The target is a polymerase beta nucleotidyltransferase domain-containing protein from Methanomassiliicoccales.

Target sequence: MALAIRSNENVSRLADAVLPLVSKYHIEKVWLFGSRARGTEHESSDFDVCILPSEQFSFSDYYYFEKELSEILNSEVHVMTRGALESEHDQFYNNVVRDEVLVYG

Starting nanobody, numbered sequentially along the chain: QLQLVESGGGLVQAGGSLRLSCTASGSVKTEGWFRQGPGKEREFVAYIKVSSGSTYYADSVKGRFTISRDNAKNTLYLQMNSLKSEDTAVYYCAAIGASGPGRRVWGKGTRVTVSS

Predicted structure:
């Protein structure tokens, strides 16, 4: 169960979509961020997704997770890892942390 | 802005060999090859972790393809041997930069055609 569920339809859509994928692709946590987390998206806006992967997570897992999630959501999906996000505490980092919603883990 | 430029594609006879190259404009953490054959979805081929040198291959290419990297030239290679008609595809270089938001970047692709 997600710890911080919002009434945002995007949050529910992402949570449902990742649930069958997280064990398959070795993912421990998933956050939504960006315009869909803020509720300021356009119909064609991407899903911006941050993940905390386990040690088994591979470059191929990265690709196939993003691809399958995009198919389920019928939207473009851009995935970044928590490690990549945390590597620089710049304005992008501040924006993600401000807006993010935990949807799995 | 990480950019990837592939080269080395072409027409080759079955059983032949070809070497693909991909030069990156900036530092990368992970770099690899994907391919998309006619009427097929894009699929993973191979990748390398830059820091460790560890390599990983799709089952369909193990023993025939070798991924390697010249770190001084910031260039990724894919040596393709014993080529088969099913290896016909557009081959895409992909990478995750060492800095920035950590999104995967794609090259424009290089076409490989294996004729019998």
């Amino acid at each position: 169960m997600a710890l911080a569920i919002r009434s945002n339809e995007n949050v529910s859509r992402l949570a449902d979509a990742v649930l069958p994928l997280v064990s398959k692709y070795h993912i421990e946590k998933v956050w939504l961020f960006g315009s869909r987390a803020r509720g300021t998206e356009h119909e064609s806006s991407d899903f911006d997704v941050c993940i905390l992967p386990s040690e088994q997570f591979s470059f191929s897992d990265y690709y196939y997770f993003e691809k399958e999630l995009s198919e389920i959501l019928n939207s473009e999906v851009h995935v970044m890892t928590r490690g990549a996000l945390e590597s620089e505490h710049d304005q992008f980092y501040n924006n993600v942390v401000r807006d993010e919603v935990l949807v799995y883990g | 802005q990480l950019q990837l430029v592939e080269s080395g594609g072409g027409l080759v006879q079955a059983g032949g060999s070809l070497r693909l190259s991909c030069t990156a404009s900036g530092s990368v953490k992970t770099e690899g090859w994907f391919r998309q054959g006619p009427g097929k979805e894009r699929e993973f081929v191979a990748y390398i972790k830059v820091s460790s040198g560890s390599t990983y291959y799709a089952d369909s290419v193990k023993g025939r393809f070798t991924i390697s990297r010249d770190n001084a030239k910031n260039t990724l290679y894919l040596q393709m041997n014993s080529l088969k008609s099913e290896d016909t595809a557009v081959y895409y270089c992909a990478a995750i930069g060492a800095s920035g938001p950590g999104r995967r970047v794609w090259g424009k692709g290089t076409r490989v055609t294996v004729s019998s």

Every structure and every effect on binding here is computed, a model's judgment of the interface rather than a measurement.

## Design 1: Y47W

What does Y47W, a larger aromatic just before the binder's CDR2, do?

Prediction: It ranks lower than the starting nanobody, which remains the running best. Neither version can be placed on the target with confidence, so there are no dependable contacts to explain why tryptophan fares worse.

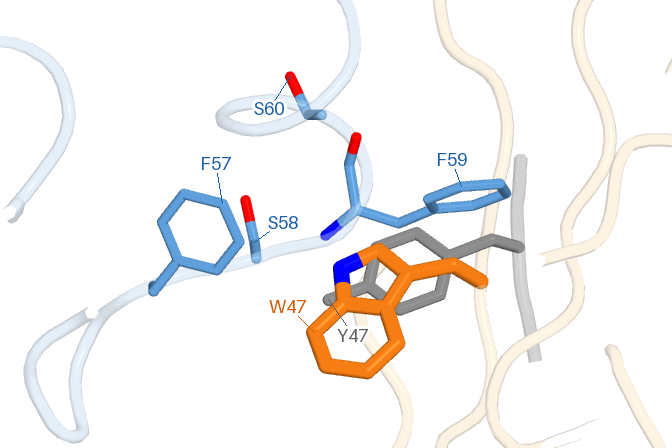
Y47W near target Phe57, Ser58, Phe59 and Ser60, with the old side chain in gray, the new one in orange and the target's residues in blue. Dashes in these pictures mark polar contacts in a single prediction; only those that persist from model to model count as bonds in the text.

## Design 2: A95F

How does A95F, at the base of CDR3, compare with the start?

Prediction: The replacement is predicted to destabilize the complex and is dropped. Phenylalanine needs much more room than alanine, but with the binding mode still uncertain, crowding is only a guess.

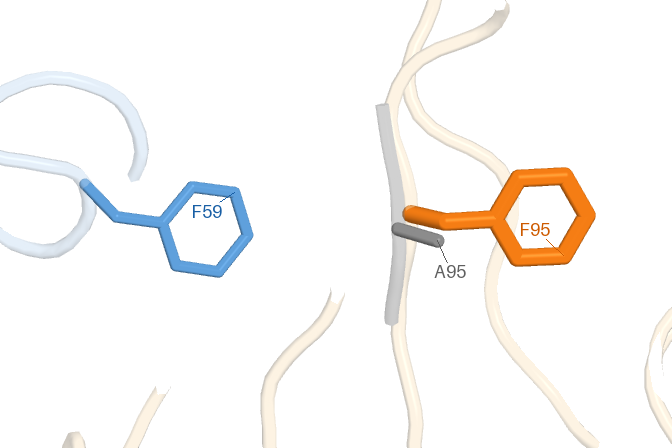
A95F shown with target Phe59.

## Design 3: V28A/R104M

What happens with V28A/R104M, which trims a CDR1 side chain and removes a positive charge from CDR3?

Prediction: This design ranks higher and becomes the running best. The nanobody now takes up a well-defined position, with its Met104 against target Phe59, Tyr62 and Tyr63. These helix residues form an aromatic patch, which plausibly suits flexible, nonpolar methionine better than charged arginine. Binder Ala28 makes no consistent contact, so Met104 is the likelier contributor, though the pair is not tested separately.

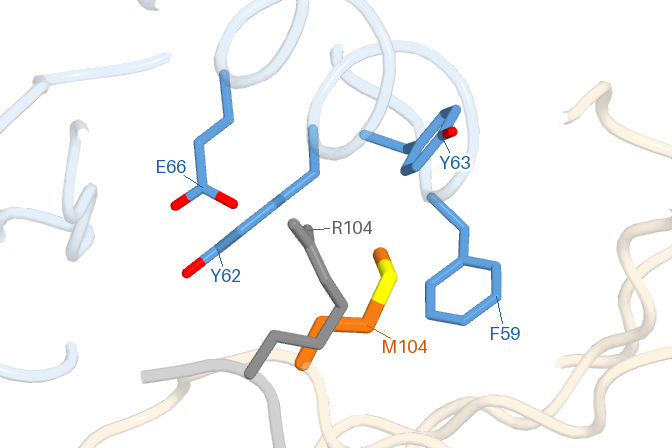
R104M beside target Phe59, Tyr62, Tyr63 and Glu66.

## Design 4: A98P/G102D

How does CDR3 take to the proline and aspartate of A98P/G102D?

Prediction: The pair ranks lower than the running best. Binder position 98 has no lasting contact either way. Gly102 had a backbone hydrogen bond to target Tyr62, whereas Asp102 rests against target Ala84, and binder Pro101 picks up target Phe92. The new packing may not repay the lost bond, or both replacements may restrict the loop too much.

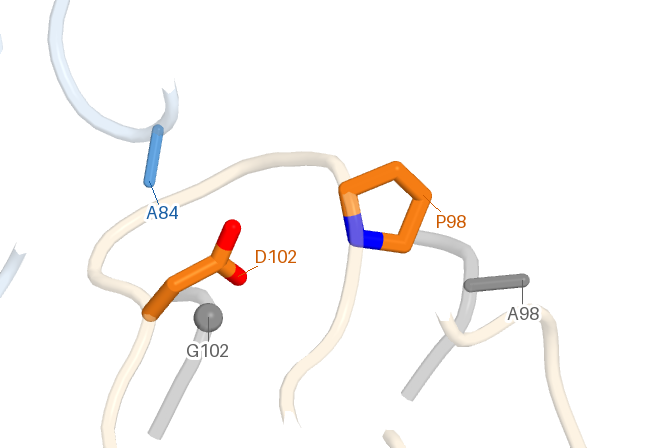
G102D and A98P shown with target Ala84.

## Design 5: T30Y/M104W

What comes of T30Y/M104W, which adds aromatic rings to CDR1 and CDR3?

Prediction: The ranking is essentially unchanged, and the running best stays. Binder Tyr30 lies against target Phe59, as threonine did. Trp104 covers the same aromatic patch as methionine and adds a hydrogen bond to target Glu66, while binder Ala94 loses its contact with Phe59. The larger rings seem to fit, with gains and losses perhaps cancelling.

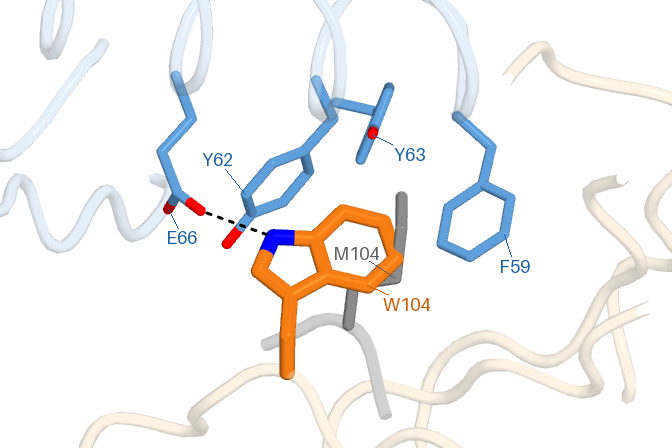
M104W beside target Phe59, Tyr62, Tyr63 and Glu66.

## Design 6: P101N/M104R

Where does P101N/M104R, a more polar CDR3, land?

Prediction: It ranks far lower. Binder Pro101 only grazed target Met80 and Ala84, while Met104 sat on the aromatic patch. With both replaced, the nanobody no longer docks convincingly. Returning a charge to position 104 is the likelier cause, although Asn101 may share the blame.

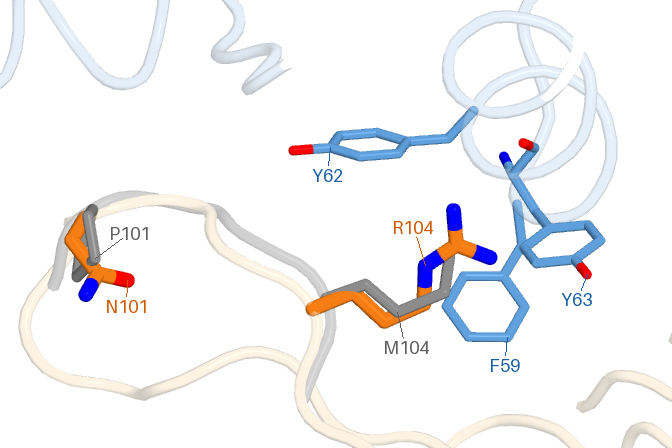
M104R and P101N, laid onto the earlier design's pose, with target Phe59, Tyr62 and Tyr63.

## Design 7: A95L/R103Y

What is the effect of A95L/R103Y, on opposite sides of CDR3?

Prediction: The design is predicted to destabilize the complex severely. In the running best, Ala95 brushes target Phe59 and Arg103 lies against His78 on a target strand. The variant has no reliable placement. Leucine could crowd the base of the loop, or tyrosine could be a poor substitute for the flexible, charged arginine.

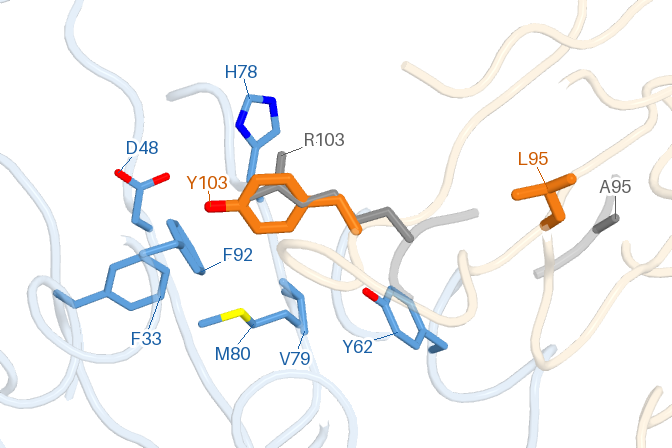
R103Y and A95L with target residues including Tyr62, His78, Val79 and Met80.

## Design 8: S51G/M104R

How does S51G/M104R fare, pairing a CDR2 glycine with arginine in CDR3?

Prediction: It ranks far below the running best. Binder Ser51 had no regular contact to lose, but Met104's packing on the aromatic patch gives way to an uncertain binding mode. M104R has now accompanied this result with different partners, which strengthens the inference that the patch disfavors arginine.

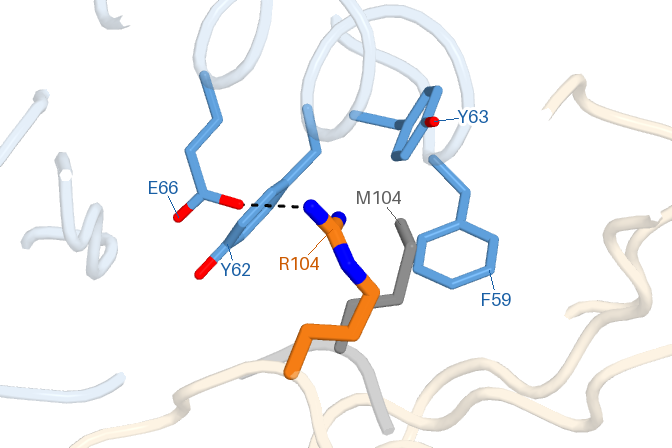
M104R beside target Phe59, Tyr62, Tyr63 and Glu66.

## Design 9: R103D

What does reversing a CDR3 charge with R103D do?

Prediction: This replacement is predicted to destabilize the complex, so Arg103 stays. The arginine leaned on target His78, and with aspartate the nanobody's position becomes doubtful. Aspartate may be too short to supply that packing, and its negative charge may also be unwelcome.

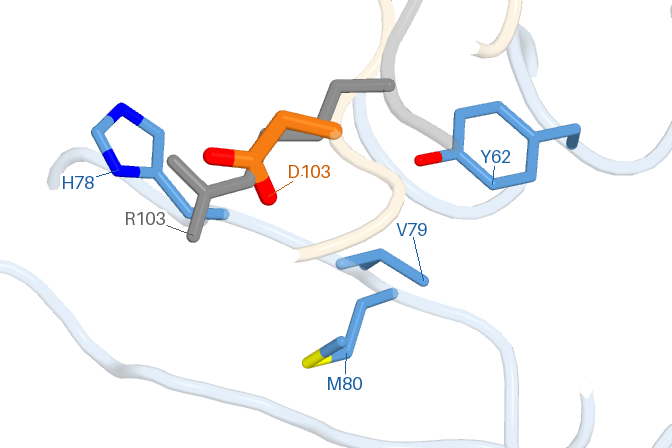
R103D near target Tyr62, His78, Val79 and Met80.

## Design 10: G102R

What about G102R, which puts a long, charged side chain in the middle of CDR3?

Prediction: It is predicted to stabilize the complex and becomes the running best. Gly102 offered a backbone hydrogen bond to target Tyr62. Arg102 instead packs against target Met80, Ala84, Leu85 and Phe92, hydrogen bonds to the backbone of Ala84, Leu85 and Glu88, and forms a salt bridge with Asp90.

Arginine seems well matched to this spot, where a target helix ends in a loop. Its hydrocarbon stem can lie along nonpolar residues while its positive tip meets backbone carbonyls and an acidic side chain.

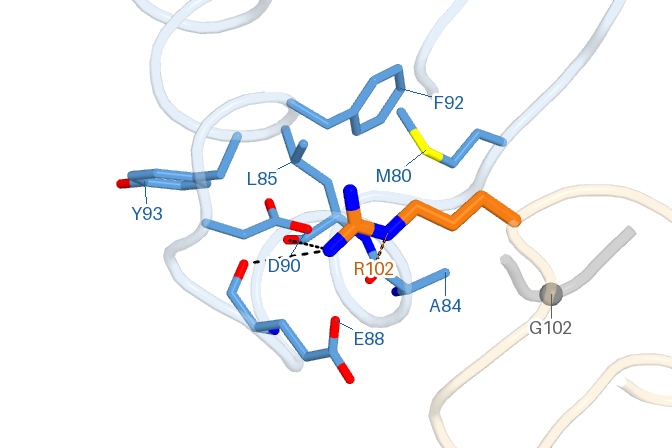
G102R among target Met80, Ala84, Leu85, Glu88, Asp90, Phe92 and Tyr93.

## Design 11: P101Y

How does the neighboring CDR3 replacement, P101Y, turn out?

Prediction: The design ranks far higher and takes over as the running best. Neither proline nor tyrosine touches the target consistently here, and binder Ala94 even loses its packing against target Phe59, so the contacts do not explain the gain. Perhaps removing proline's backbone constraint helps the loop adopt its bound shape.

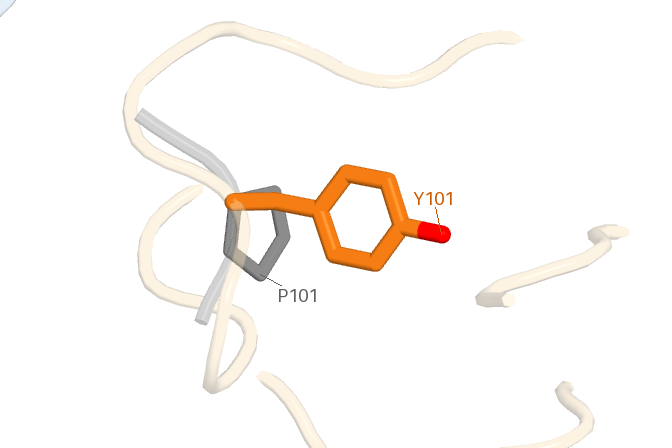
P101Y, with no target residue close enough to be drawn.

## Design 12: G32V

What follows from G32V, which adds a branched side chain just after CDR1?

Prediction: A large destabilization of the complex is predicted. Binder Gly32 sat at the edge of contact with target Phe59, and with valine no trustworthy arrangement emerges. Glycine may leave room that the target's ring needs, or permit a backbone shape that valine resists.

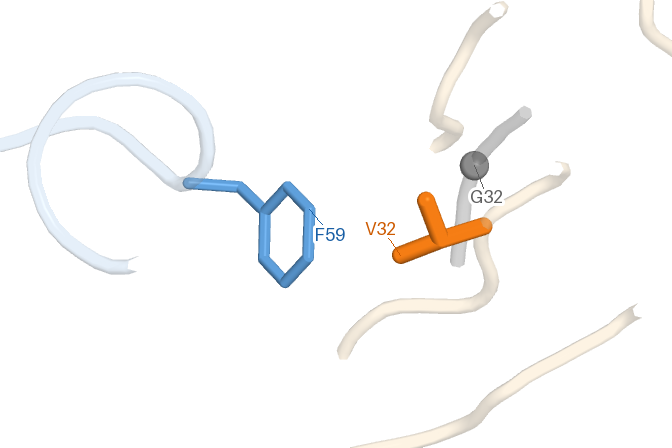
G32V shown with target Phe59.

## Design 13: E31Q/R102G

How does E31Q/R102G, removing a charge each from CDR1 and CDR3, compare?

Prediction: It ranks lower than the running best. Binder Gln31 skims target Phe59 much as glutamate did. Gly102 gives up the arginine's network and recovers the backbone hydrogen bond to target Tyr62. Binder Tyr101 now packs against target Met80 and hydrogen bonds to Asp90, and binder Ala94 regains Phe59. Tyrosine thus appears to fill part of the vacated site, which may soften the loss.

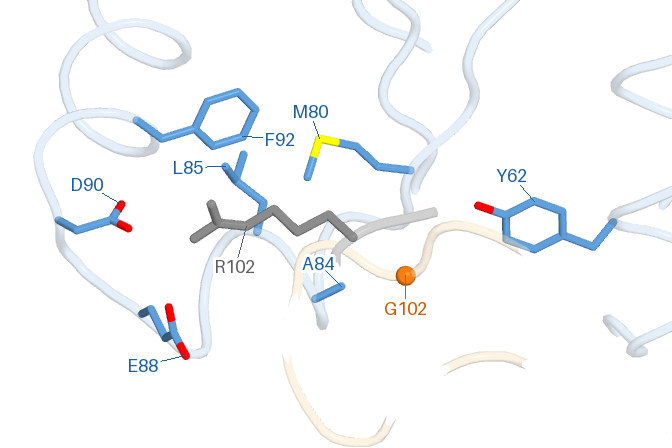
R102G with target Tyr62, Met80, Ala84, Leu85, Glu88, Asp90 and Phe92.

## Design 14: R102S

And R102S, a small polar residue at that CDR3 position?

Prediction: This design ranks far lower. Ser102 makes only glancing contact with target Tyr62, and the arginine's packing, hydrogen bonds and salt bridge are gone. The nanobody shifts on the target, and its Ala94 returns to target Phe59 without making up the difference. As a lone replacement, this is direct evidence of how much the prediction depends on Arg102.

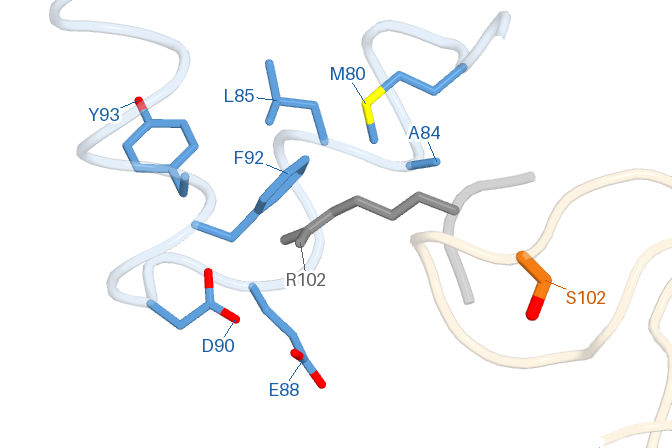
R102S with target residues including Met80, Ala84, Leu85, Asp90 and Phe92.

## Design 15: T30E/A98G

What results from T30E/A98G, an acid in CDR1 and a glycine in CDR3?

Prediction: The pair is predicted to stabilize the complex, and both replacements join the running best. Binder Glu30 lies against target Phe59 as threonine did, and position 98 still has no settled contact. Elsewhere, binder Ala94 regains Phe59 and Met104 adds a backbone hydrogen bond to target Tyr62. A more flexible CDR3 might seat itself better, but neither replacement can be credited alone.

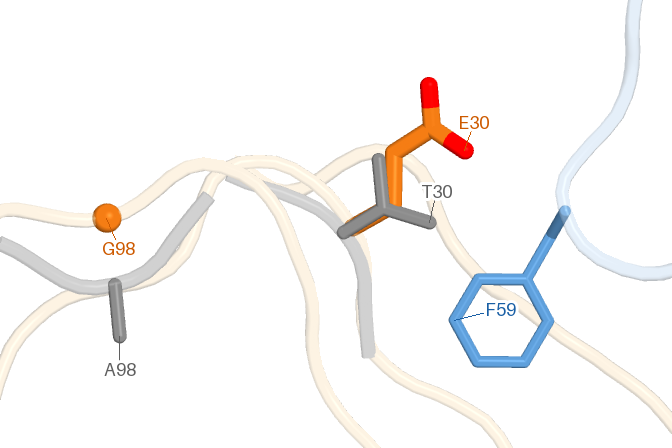
T30E and A98G shown with target Phe59.

## Design 16: E30I/R102V

What happens when E30I/R102V exchanges charged loop residues for branched, nonpolar ones?

Prediction: The design ranks far below the running best. Binder Ile30 keeps the contact with target Phe59, but Val102 only brushes target Tyr62 and Val79 in place of the arginine's network. Binder Met104 gains packing against target Tyr63 while losing its backbone bond to Tyr62. Binder Phe44 also leaves Phe59, and binder Arg103 loses a salt bridge with target Glu66, so the disturbance extends well beyond the replaced residues.

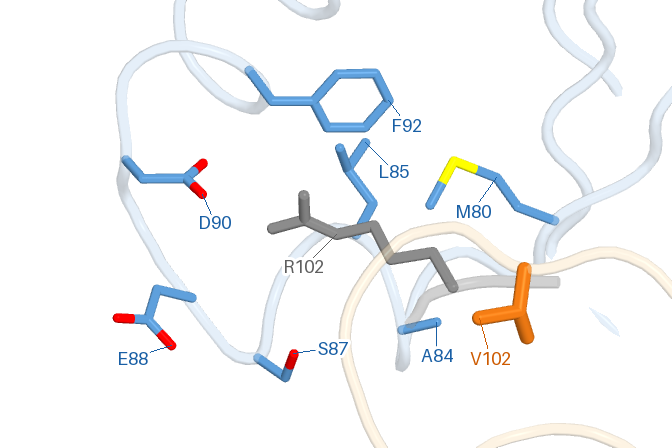
R102V with target residues including Met80, Ala84, Leu85, Glu88 and Asp90.

## Design 17: A94Y/R102L

How does A94Y/R102L do, with a ring at the base of CDR3 and leucine within it?

Prediction: It is predicted to destabilize the complex greatly. Binder Ala94 had rested on target Phe59, and Arg102 had reached target Asp90; now the nanobody cannot be reliably positioned. Leucine cannot reproduce arginine's polar bonds, and tyrosine may be too bulky beside Phe59. Either could be responsible.

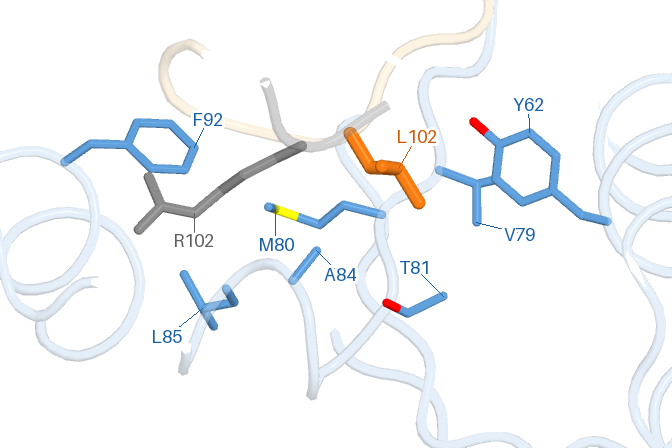
R102L near target residues including Tyr62, Val79, Met80, Leu85 and Phe92.

## Design 18: R102I/M104F

Where does R102I/M104F, a more hydrophobic CDR3, rank?

Prediction: Far lower, leaving the running best in place. Binder Phe104 packs against target Phe59, Tyr62 and Tyr63 but lacks Met104's backbone hydrogen bond to Tyr62. Ile102 bonds to that tyrosine through its own backbone and keeps none of the arginine's contacts. Since an aromatic at 104 was tolerated in design 5, losing Arg102 is the more probable cause.

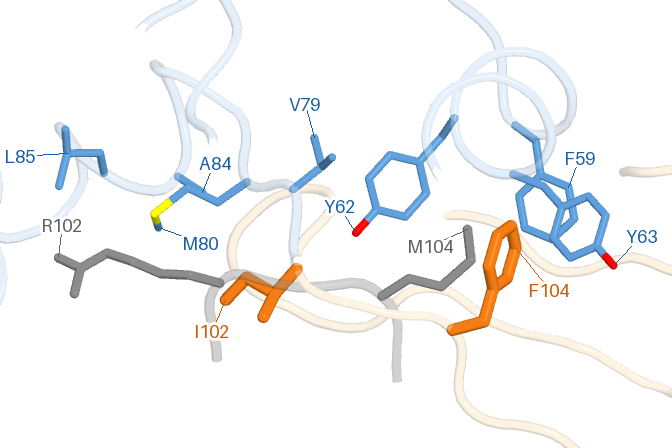
R102I and M104F with target Phe59, Tyr62, Tyr63, Val79, Met80, Ala84 and Leu85.

## What this target wants

The best overall is design 15, which carries V28A/T30E/A98G/P101Y/G102R/R104M. It ranks far higher than the start, and its interface is predicted with confidence.

Final sequence: QLQLVESGGGLVQAGGSLRLSCTASGSAKEEGWFRQGPGKEREFVAYIKVSSGSTYYADSVKGRFTISRDNAKNTLYLQMNSLKSEDTAVYYCAAIGGSGYRRMVWGKGTRVTVSS

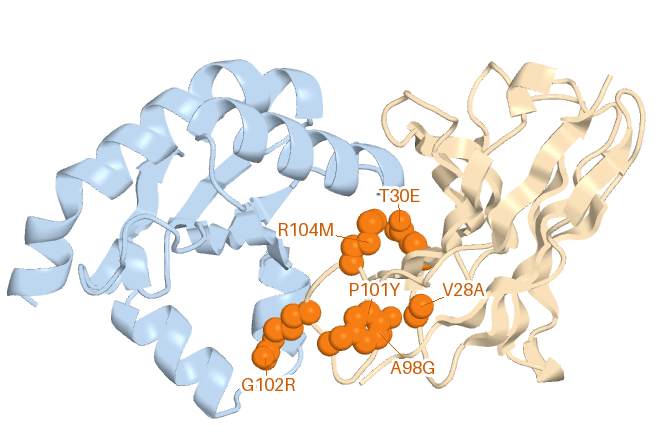
The whole final complex, with the target in pale blue, the binder in pale orange and the side chains that differ from the start as orange spheres.

The predictions favor a binder that covers the target's aromatic helix face. Target Phe59 is the hub, met by binder Glu30, Phe34, Phe44, Tyr47, Ala94, Ile96 and Met104. Binder Ile96 and Met104 also cover target Tyr62, while binder Phe34, Arg42 and Trp106 cover target Tyr63, so the framework shares the work with the loops. Position 104 does well with a sizeable, uncharged side chain such as methionine, and tryptophan appears tolerated.

Charge is favored where it has a partner. Binder position 102 calls for arginine, which packs against target Met80, Ala84, Leu85 and Phe92 while reaching the nearby backbone and Asp90. Binder Arg103 lies against target His78 and pairs with Glu66. Binder Glu41 pairs with target Lys67, though it also sits near the like-charged Glu71.

The predictions also favor tyrosine over proline at binder position 101, possibly through loop shape, and small residues at 32, 94 and 95, close to target Phe59. The evidence for staying small is clearest at Gly32. The choices they argue against are added bulk at those positions, arginine at 104, aspartate at 103, and trading Arg102 for a short or purely nonpolar side chain.